Engineer: What surface does this nanobody cover? The target is the phage tail assembly chaperone protein (E, or 41 or 14) from Aureimonas phyllosphaerae.

Target sequence: MRIDFTRTLQSINGVPLALEVNEDGTVKTPATLGSVATTAVMAPRVVNGETQAASGPEALRALSLSLRIYEATEPLEITAEDVVYLKERIAEHWTLPIVVGRAWQMLEGA

Starting nanobody: EVQLVESGGGLVQAGGSLRLSCAASGFTFSNADFYWYRQAPGKEREWVAAIKSDGSTKYADSVKGRFTISRDNSKNTVYLQMNSLKPEDTAVYYCNVVYRLSQIIFPGYWGQGTQVTVSS

In silico complex, binder last:
Amino acid sequence: MRIDFTRTLQSINGVPLALEVNEDGTVKTPATLGSVATTAVMAPRVVNGETQAASGPEALRALSLSLRIYEATEPLEITAEDVVYLKERIAEHWTLPIVVGRAWQMLEGA
Amino acid sequence: EVQLVESGGGLVQAGGSLRLSCAASGFTFSNADFYWYRQAPGKEREWVAAIKSDGSTKYADSVKGRFTISRDNSKNTVYLQMNSLKPEDTAVYYCNVVYRLSQIIFPGYWGQGTQVTVSS
Repeated sequence: MRIDFTRTLQSINGVPLALEVNEDGTVKTPATLGSVATTAVMAPRVVNGETQAASGPEALRALSLSLRIYEATEPLEITAEDVVYLKERIAEHWTLPIVVGRAWQMLEGA
Repeated sequence: EVQLVESGGGLVQAGGSLRLSCAASGFTFSNADFYWYRQAPGKEREWVAAIKSDGSTKYADSVKGRFTISRDNSKNTVYLQMNSLKPEDTAVYYCNVVYRLSQIIFPGYWGQGTQVTVSS
């Protein structure tokens, strides 16, 4: 699947979301599919309130995928298996329905 | 629905004062940062003042000492007190809000503006 990770997540009203703003309120870091996805896969996993140590293979997978997403300036070809992985990590890390729902729509090709 | 309604603009002579209000609804007011911007005819919109959720304030150099931004959390309202007005302060003044929910920031909500005209 070819996925555009540069797409900005938007509120219901189409207002772009941000991760960071400048002192004057202008966007410093937009909330893109790429930034939301890479933040999620690089975050520690938490199971039953406890932070889990990443296995070497999982850490390598997360890093490798994050680097590909970070470097992408065009739609990126990713496997169906990686789409499922990203959807799971995004839902685990981000709790807000607007963030998870928008990211899942984009990962499903919407 | 996020709504911002500016009021208090008008015509004033140079040296005069005006107090602008920005009434806000549709989000938790105490979690938001507010900004006043202005746009004169033929010019780019420029930042004037900011007030953060913790009450801290910042001002553009062109208005320091003359303008004061404040907030009243009980009335969901932000104010801009403008003193010692000059003809170059003539512009449409806009309220802008940035609010936070979890780790996500919702920027880019603007009011429709209120006209301030300062005659010489």

Analyst: It covers a short strand, the acidic loop that follows, and a neighbouring hydrophobic patch. All structures and effects here are computed, coming from a model's assessment of the interface rather than from measurement. Numbering runs sequentially along each chain, with no antibody scheme.

The binder's CDR3 lies along the target strand, Ala18 to Val21, and reaches the patch formed by target Leu17, Trp94, Leu96 and Val99. CDR1, CDR2 and the framework meet the target loop at Glu23, Asp24 and Gly25.

Engineer: With that nanobody as the working design, what do the binder mutations Tyr35Asn + Ile104Tyr + Tyr109Trp do?

Analyst: The predicted effect is strongly negative. Tyr35 in CDR1 normally rests on target Asp24 and Gly25, while in CDR3 Ile104 sits in the hydrophobic patch and Tyr109 is peripheral. The variant has no reliable pose, so I can only infer that asparagine covers too little of the loop or tyrosine fits the patch poorly.

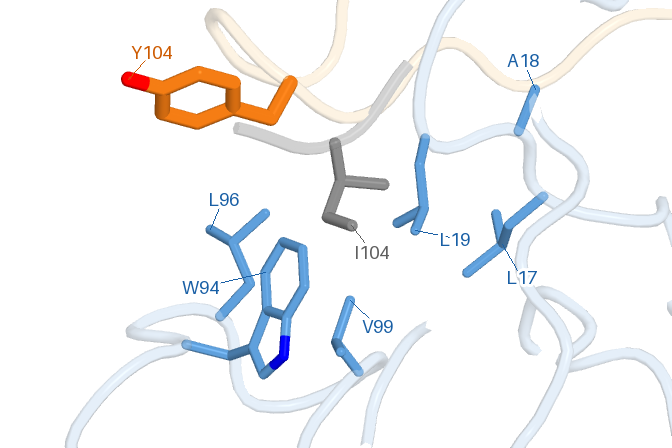
Ile104Tyr, with the old side chain gray, the new one orange, and target residues including Leu17, Trp94 and Leu96 blue. Throughout, dashed lines are the polar contacts of just the one model drawn; the discussion ignores those that don't recur across predictions.

Engineer: What about Leu101Asn + Ile104Leu + Phe106Trp, all in CDR3?

Analyst: That has a negative predicted effect. In the working design, Leu101 and Ile104 share target Leu96, and Phe106 meets target Ser11 and Leu17. The new contacts are uncertain. Two of the mutations keep their hydrophobic character, so shape may matter, though the polar asparagine could also contribute.

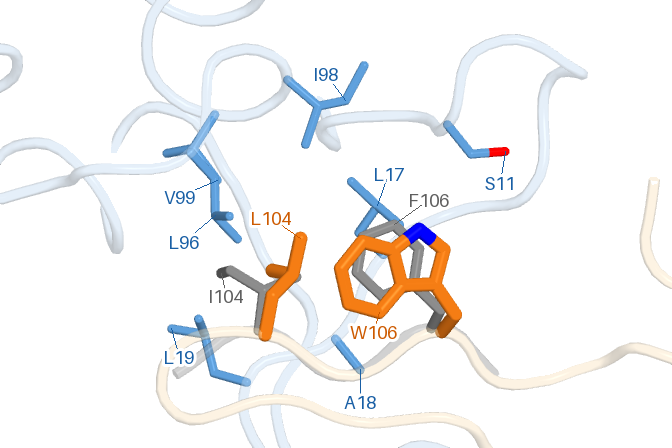
Ile104Leu and Phe106Trp near target Ser11, Leu17, Leu96 and Ile98.

Engineer: And Val98Thr + Pro107Leu + Gly108Ile?

Analyst: The predicted effect is negative by a wide margin. Binder Val98 ordinarily contacts target Val21 and Gly25, Pro107 lies against target Ala18 and Val27, and Gly108 grazes target Val15. No dependable pose emerges. Adjacent bulky residues may crowd this end of CDR3, while threonine brings a hydroxyl into a nonpolar contact.

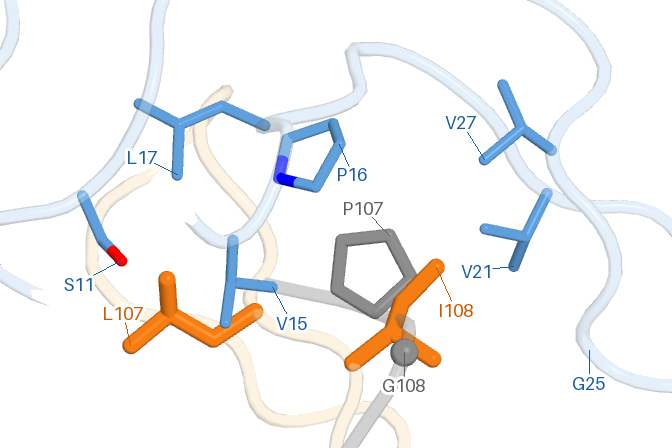
Pro107Leu and Gly108Ile laid onto the earlier design's pose, near target Val15, Val21 and Val27.

Engineer: How does Tyr35Ser + Arg100Ser + Leu101Val fare?

Analyst: It has a large negative predicted effect, and the binder cannot be placed with confidence. Arg100 only brushes target Val21 to begin with. The likelier costs are losing the Tyr35 ring over the acidic loop and shortening the side chain that reaches target Leu96.

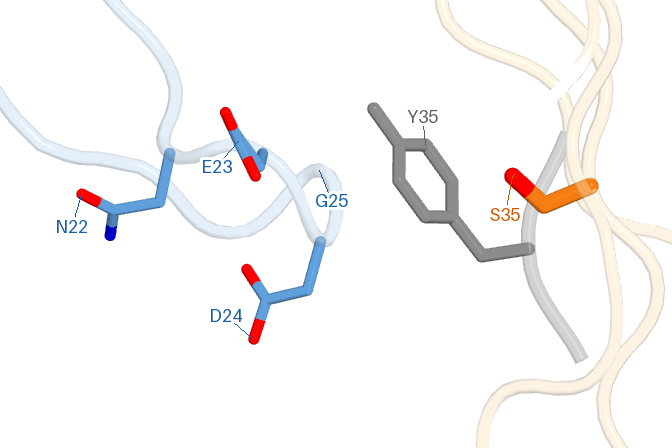
Tyr35Ser beside target Asn22, Glu23, Asp24 and Gly25.

Engineer: What comes of Asp54Ser + Gln103Lys + Gly108Ala?

Analyst: A strongly negative predicted effect. Asp54 in CDR2 has no steady partner, Gln103 rests on target Trp94, and Gly108 hardly reaches the target. With no trustworthy new pose, those modest contacts do not explain so large a drop.

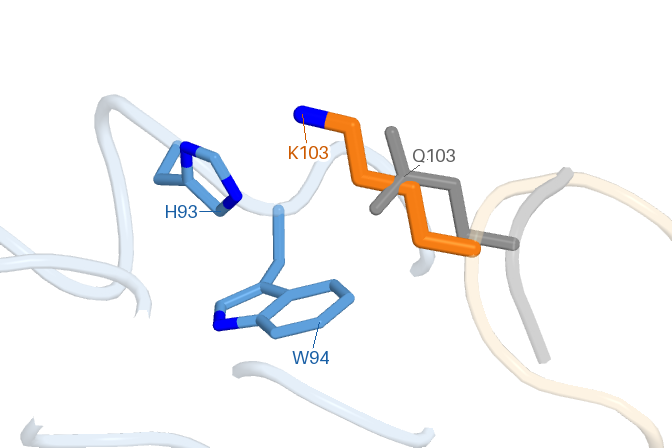
Gln103Lys beside target His93 and Trp94.

Engineer: What about Gln103Met + Phe106Val + Pro107Ser?

Analyst: The predicted effect is negative. Met103 keeps target Trp94 and adds His93, but Val106 only skims target Leu17, and Ser107 trades proline's packing for glancing contacts. Elsewhere, binder Lys58 stops packing against target Glu23, and both Leu101 and Ile104 lose target Leu96. The interface seems to loosen well beyond the mutations.

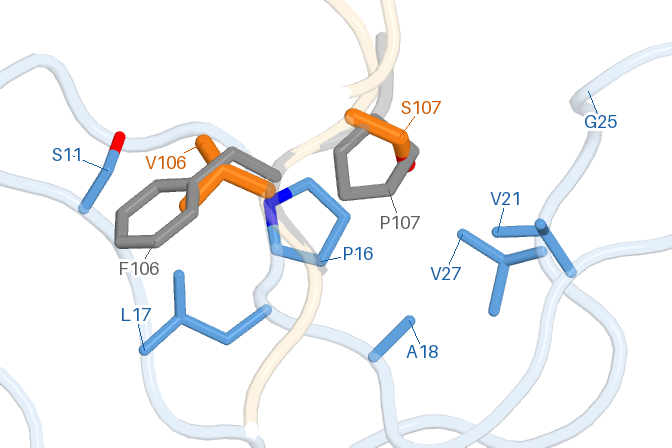
Pro107Ser and Phe106Val near target Ser11, Leu17, Ala18 and Val27.

Engineer: And Lys58Ser + Phe106Val?

Analyst: Here too the predicted effect is negative. Ser58 in CDR2 still touches target Glu23 but cannot form lysine's salt bridge. Val106 meets target Val15 in place of Ser11 and Leu17. Framework Trp47 gains target Glu23, while Leu101 loses target Leu96. Either the missing charge or the missing ring could be responsible.

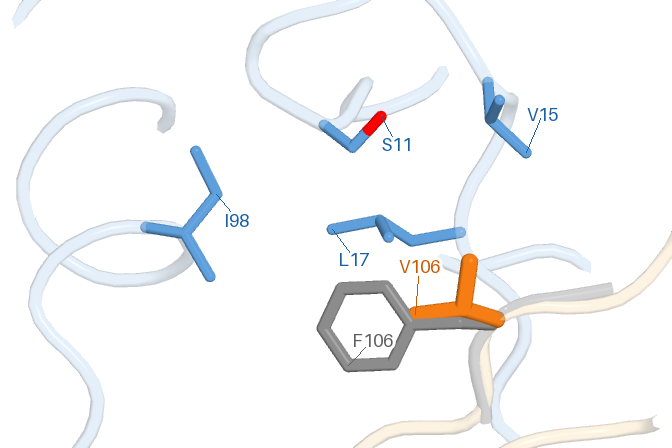
Phe106Val among target Ser11, Val15, Leu17 and Ile98.

Engineer: What does Tyr35Lys + Ile105Leu + Pro107Trp do?

Analyst: Its predicted effect is sharply negative. Ile105 normally lies along the target strand, with a hydrogen bond between its backbone and that of target Ala18. The variant has no convincing pose. Lysine might seem suited to an acidic loop, but it lacks tyrosine's flat packing face, and tryptophan may be too large for position 107.

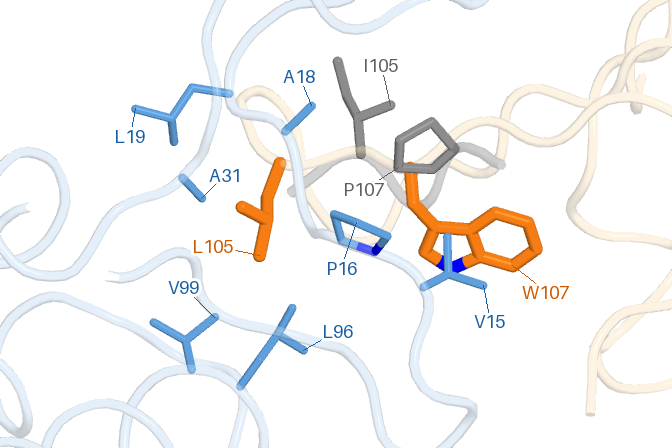
Ile105Leu and Pro107Trp near target Val15, Pro16, Ala18 and Leu19.

Engineer: How about Tyr35Arg + Pro107Phe + Tyr109Thr?

Analyst: The predicted effect is again strongly negative, with the placement unresolved. Tyr109 makes only faint contact with target Ser11 and Val15. I therefore suspect the other mutations, which replace the ring over target Asp24 and add bulk where proline fits against target Ala18 and Val27.

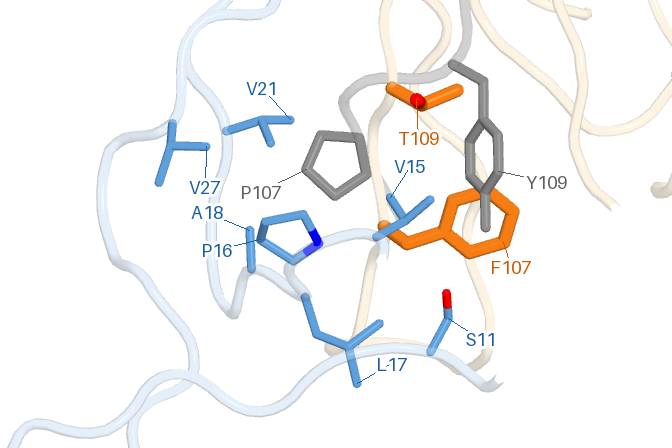
Pro107Phe and Tyr109Thr near target Ser11, Val15, Ala18 and Val27.

Engineer: And Gln103Lys + Ile105Phe?

Analyst: The predicted effect is positive, and both mutations enter the working design. Phe105 keeps the backbone hydrogen bond and the packing along target Ala18 to Val21. Lys103 only brushes target Ala18, Leu19 and Trp94, where glutamine lay against Trp94. The broader ring may cover the strand better, though the two mutations are not separated.

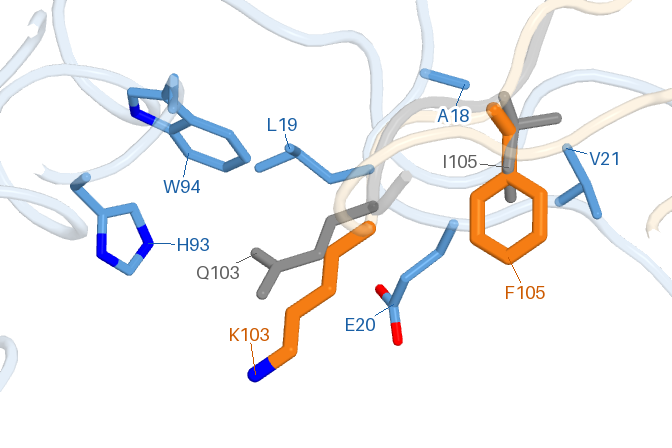
Ile105Phe and Gln103Lys with target Ala18 to Val21, His93 and Trp94.

Engineer: What about Lys103Pro + Ile104Gly?

Analyst: That carries a large negative predicted effect, and no reliable pose remains. Glycine removes the side chain lying against target Leu17, Trp94 and Val99. Proline replaces a lightly engaged lysine, but it restricts the backbone and could distort the approach to the strand.

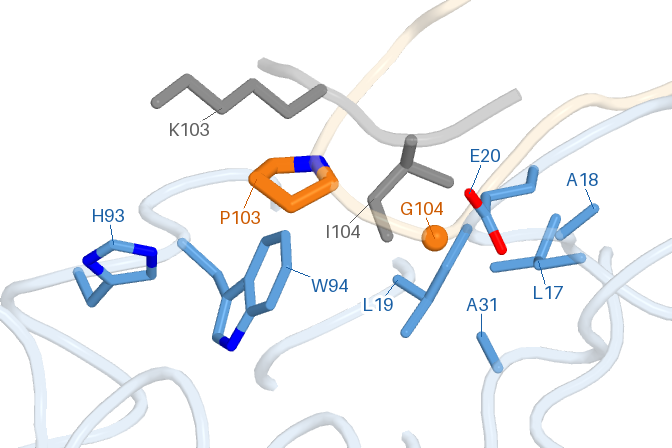
Ile104Gly and Lys103Pro laid onto the earlier design's pose, near target Leu17, Leu19 and Trp94.

Engineer: How does Asn31Ser + Ser102Met + Pro107Gly fare?

Analyst: Its predicted effect is positive, so it becomes the working design. Met102 keeps serine's contact with target Leu96 and adds Trp94, as suits a longer, nonpolar side chain. Gly107 gives up packing against target Ala18 and Val27 for a backbone hydrogen bond to target Asn13, perhaps allowed by its flexibility. Either change could help. Position 31 in CDR1 has no steady contact before or after.

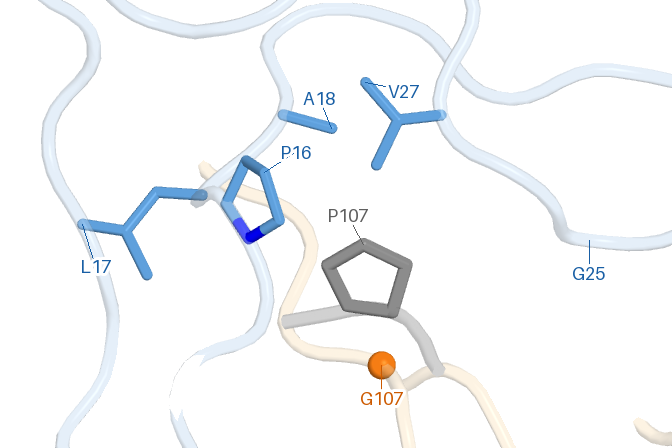
Pro107Gly near target Pro16, Leu17, Ala18 and Val27.

Engineer: What comes of Asp33Asn + Arg100Ser + Leu101Glu?

Analyst: A positive predicted effect, and all three are carried forward. Asn33 in CDR1 gains a slight touch on target Val21, and position 100 has no steady contact either way. Glu101 lies against target Leu96 as leucine did, presumably through its methylene groups. These contacts do not explain the gain.

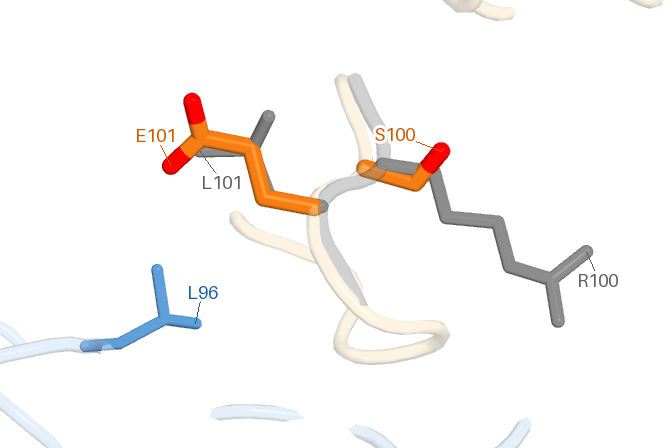
Leu101Glu and Arg100Ser with target Leu96.

Engineer: And Lys103Phe + Ile104Lys + Tyr109Phe?

Analyst: The predicted effect is heavily negative. Lys103 and Tyr109 are marginal contacts in the working design, whereas Ile104 presses against target Leu17 and Trp94. The new pose is uncertain, but placing a charge in that hydrophobic patch is a plausible cause.

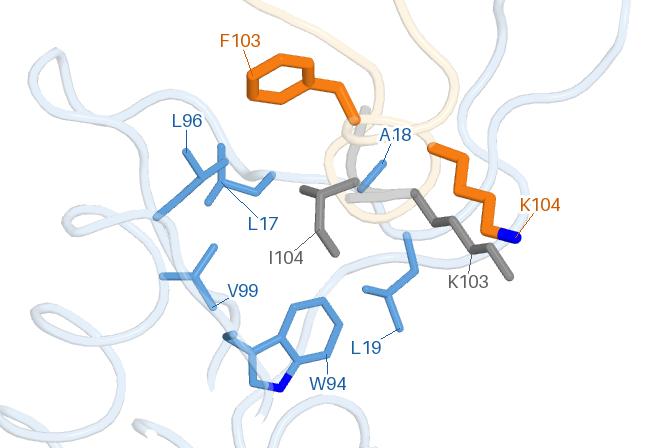
Ile104Lys and Lys103Phe near target Leu17, Trp94, Leu96 and Val99.

Engineer: What does Tyr35Phe + Ile104Val + Gly107Pro do?

Analyst: It has a strongly negative predicted effect. Phe35 still covers target Asp24 and Gly25, and Val104 keeps target Leu17 and Trp94 while adding Leu96 and Val99. Pro107 meets target Val27 but loses the hydrogen bond to Asn13. That loss, or the missing tyrosine hydroxyl, may matter, though the contacts hardly account for the size of the drop.

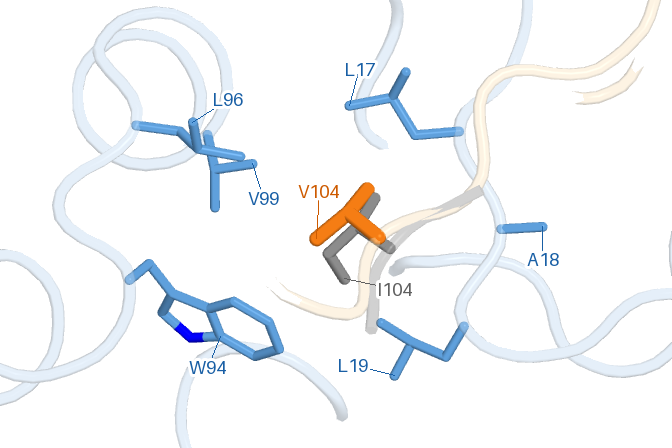
Ile104Val among target Leu17, Trp94, Leu96 and Val99.

Engineer: How about Tyr35Pro + Gly107Ala?

Analyst: The predicted effect is negative. Pro35 keeps target Asp24 but loses Gly25, and Ala107 exchanges the hydrogen bond for light touches on target Asn13, Val15 and Gly25. Binder Lys52 gains a salt bridge to target Glu23, and binder Val98 and Tyr109 settle against target Val21 and Asn13 respectively. Those gains apparently do not compensate.

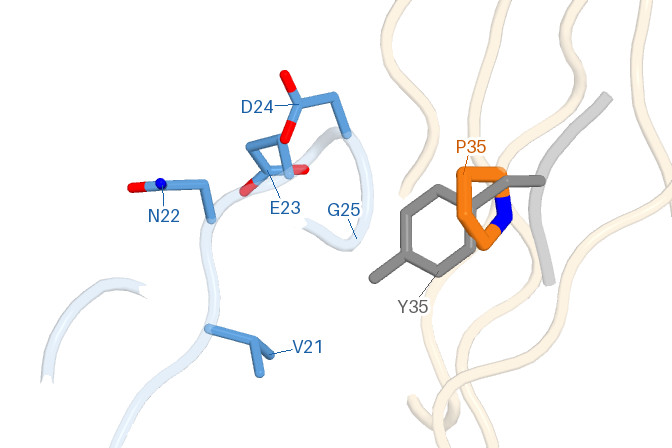
Tyr35Pro beside target Val21 to Gly25.

Engineer: And Lys58Arg + Phe106Met + Gly108Tyr?

Analyst: The predicted effect is negative and large, with no credible pose. In the working design, Lys58 pairs with target Glu23, Phe106 rests on target Leu17 and Ile98, and Gly108 skims target Asn13 and Val15. Arginine keeps the charge, so losing the ring at 106 or crowding position 108 seems the likelier cause.

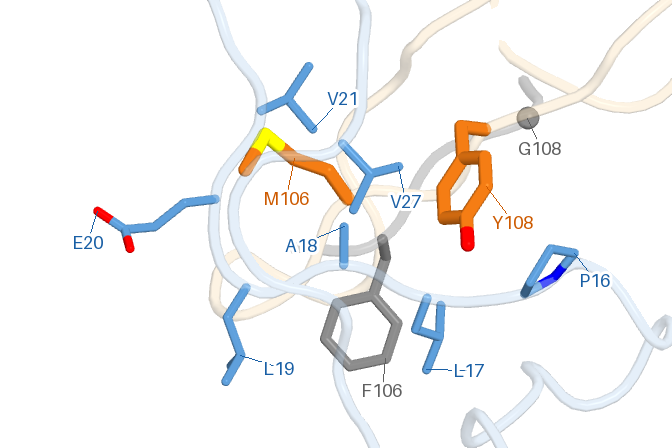
Phe106Met and Gly108Tyr near target Pro16 to Val21 and Val27.

Engineer: Which design comes out best overall?

Analyst: The one carrying Asn31Ser + Asp33Asn + Arg100Ser + Leu101Glu + Ser102Met + Gln103Lys + Ile105Phe + Pro107Gly. Against the start, the predicted effect is strongly positive, and its interface is modelled with confidence.

Its sequence: EVQLVESGGGLVQAGGSLRLSCAASGFTFSSANFYWYRQAPGKEREWVAAIKSDGSTKYADSVKGRFTISRDNSKNTVYLQMNSLKPEDTAVYYCNVVYSEMKIFFGGYWGQGTQVTVSS

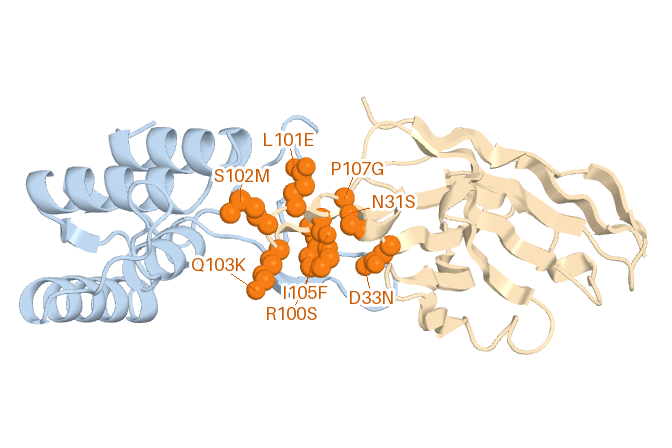
The whole final complex, with the target pale blue, the binder pale orange, and side chains that differ from the start as orange spheres.

Engineer: So what does this target want from a binder?

Analyst: The mutations all come in groups, so preferences at single positions are inferences. Along the target strand, the predictions favor a large hydrophobic residue at binder position 105, phenylalanine in the best design, with its backbone bonded to target Ala18. Over the hydrophobic patch, they favor Met102 on target Trp94 and Leu96, Ile104 on target Leu17 and Trp94, and Phe106 on target Leu17 and Ile98. At 107 they favor glycine, whose backbone reaches target Asn13.

At the acidic loop, they favor keeping binder Tyr35 and Trp47 against target Asp24, binder Tyr37 hydrogen-bonded to that residue's backbone, and the positive Lys58 paired with target Glu23. Binder positions 31, 33, 100, 101 and 103 can accept polar or charged replacements, depending on the accompanying mutations.

The predictions argue against bulk at 107 or 108 and against replacing Tyr35, Lys58, Ile104 or Phe106. Every design that changes one of those four fares worse, even when the substitute is chemically similar.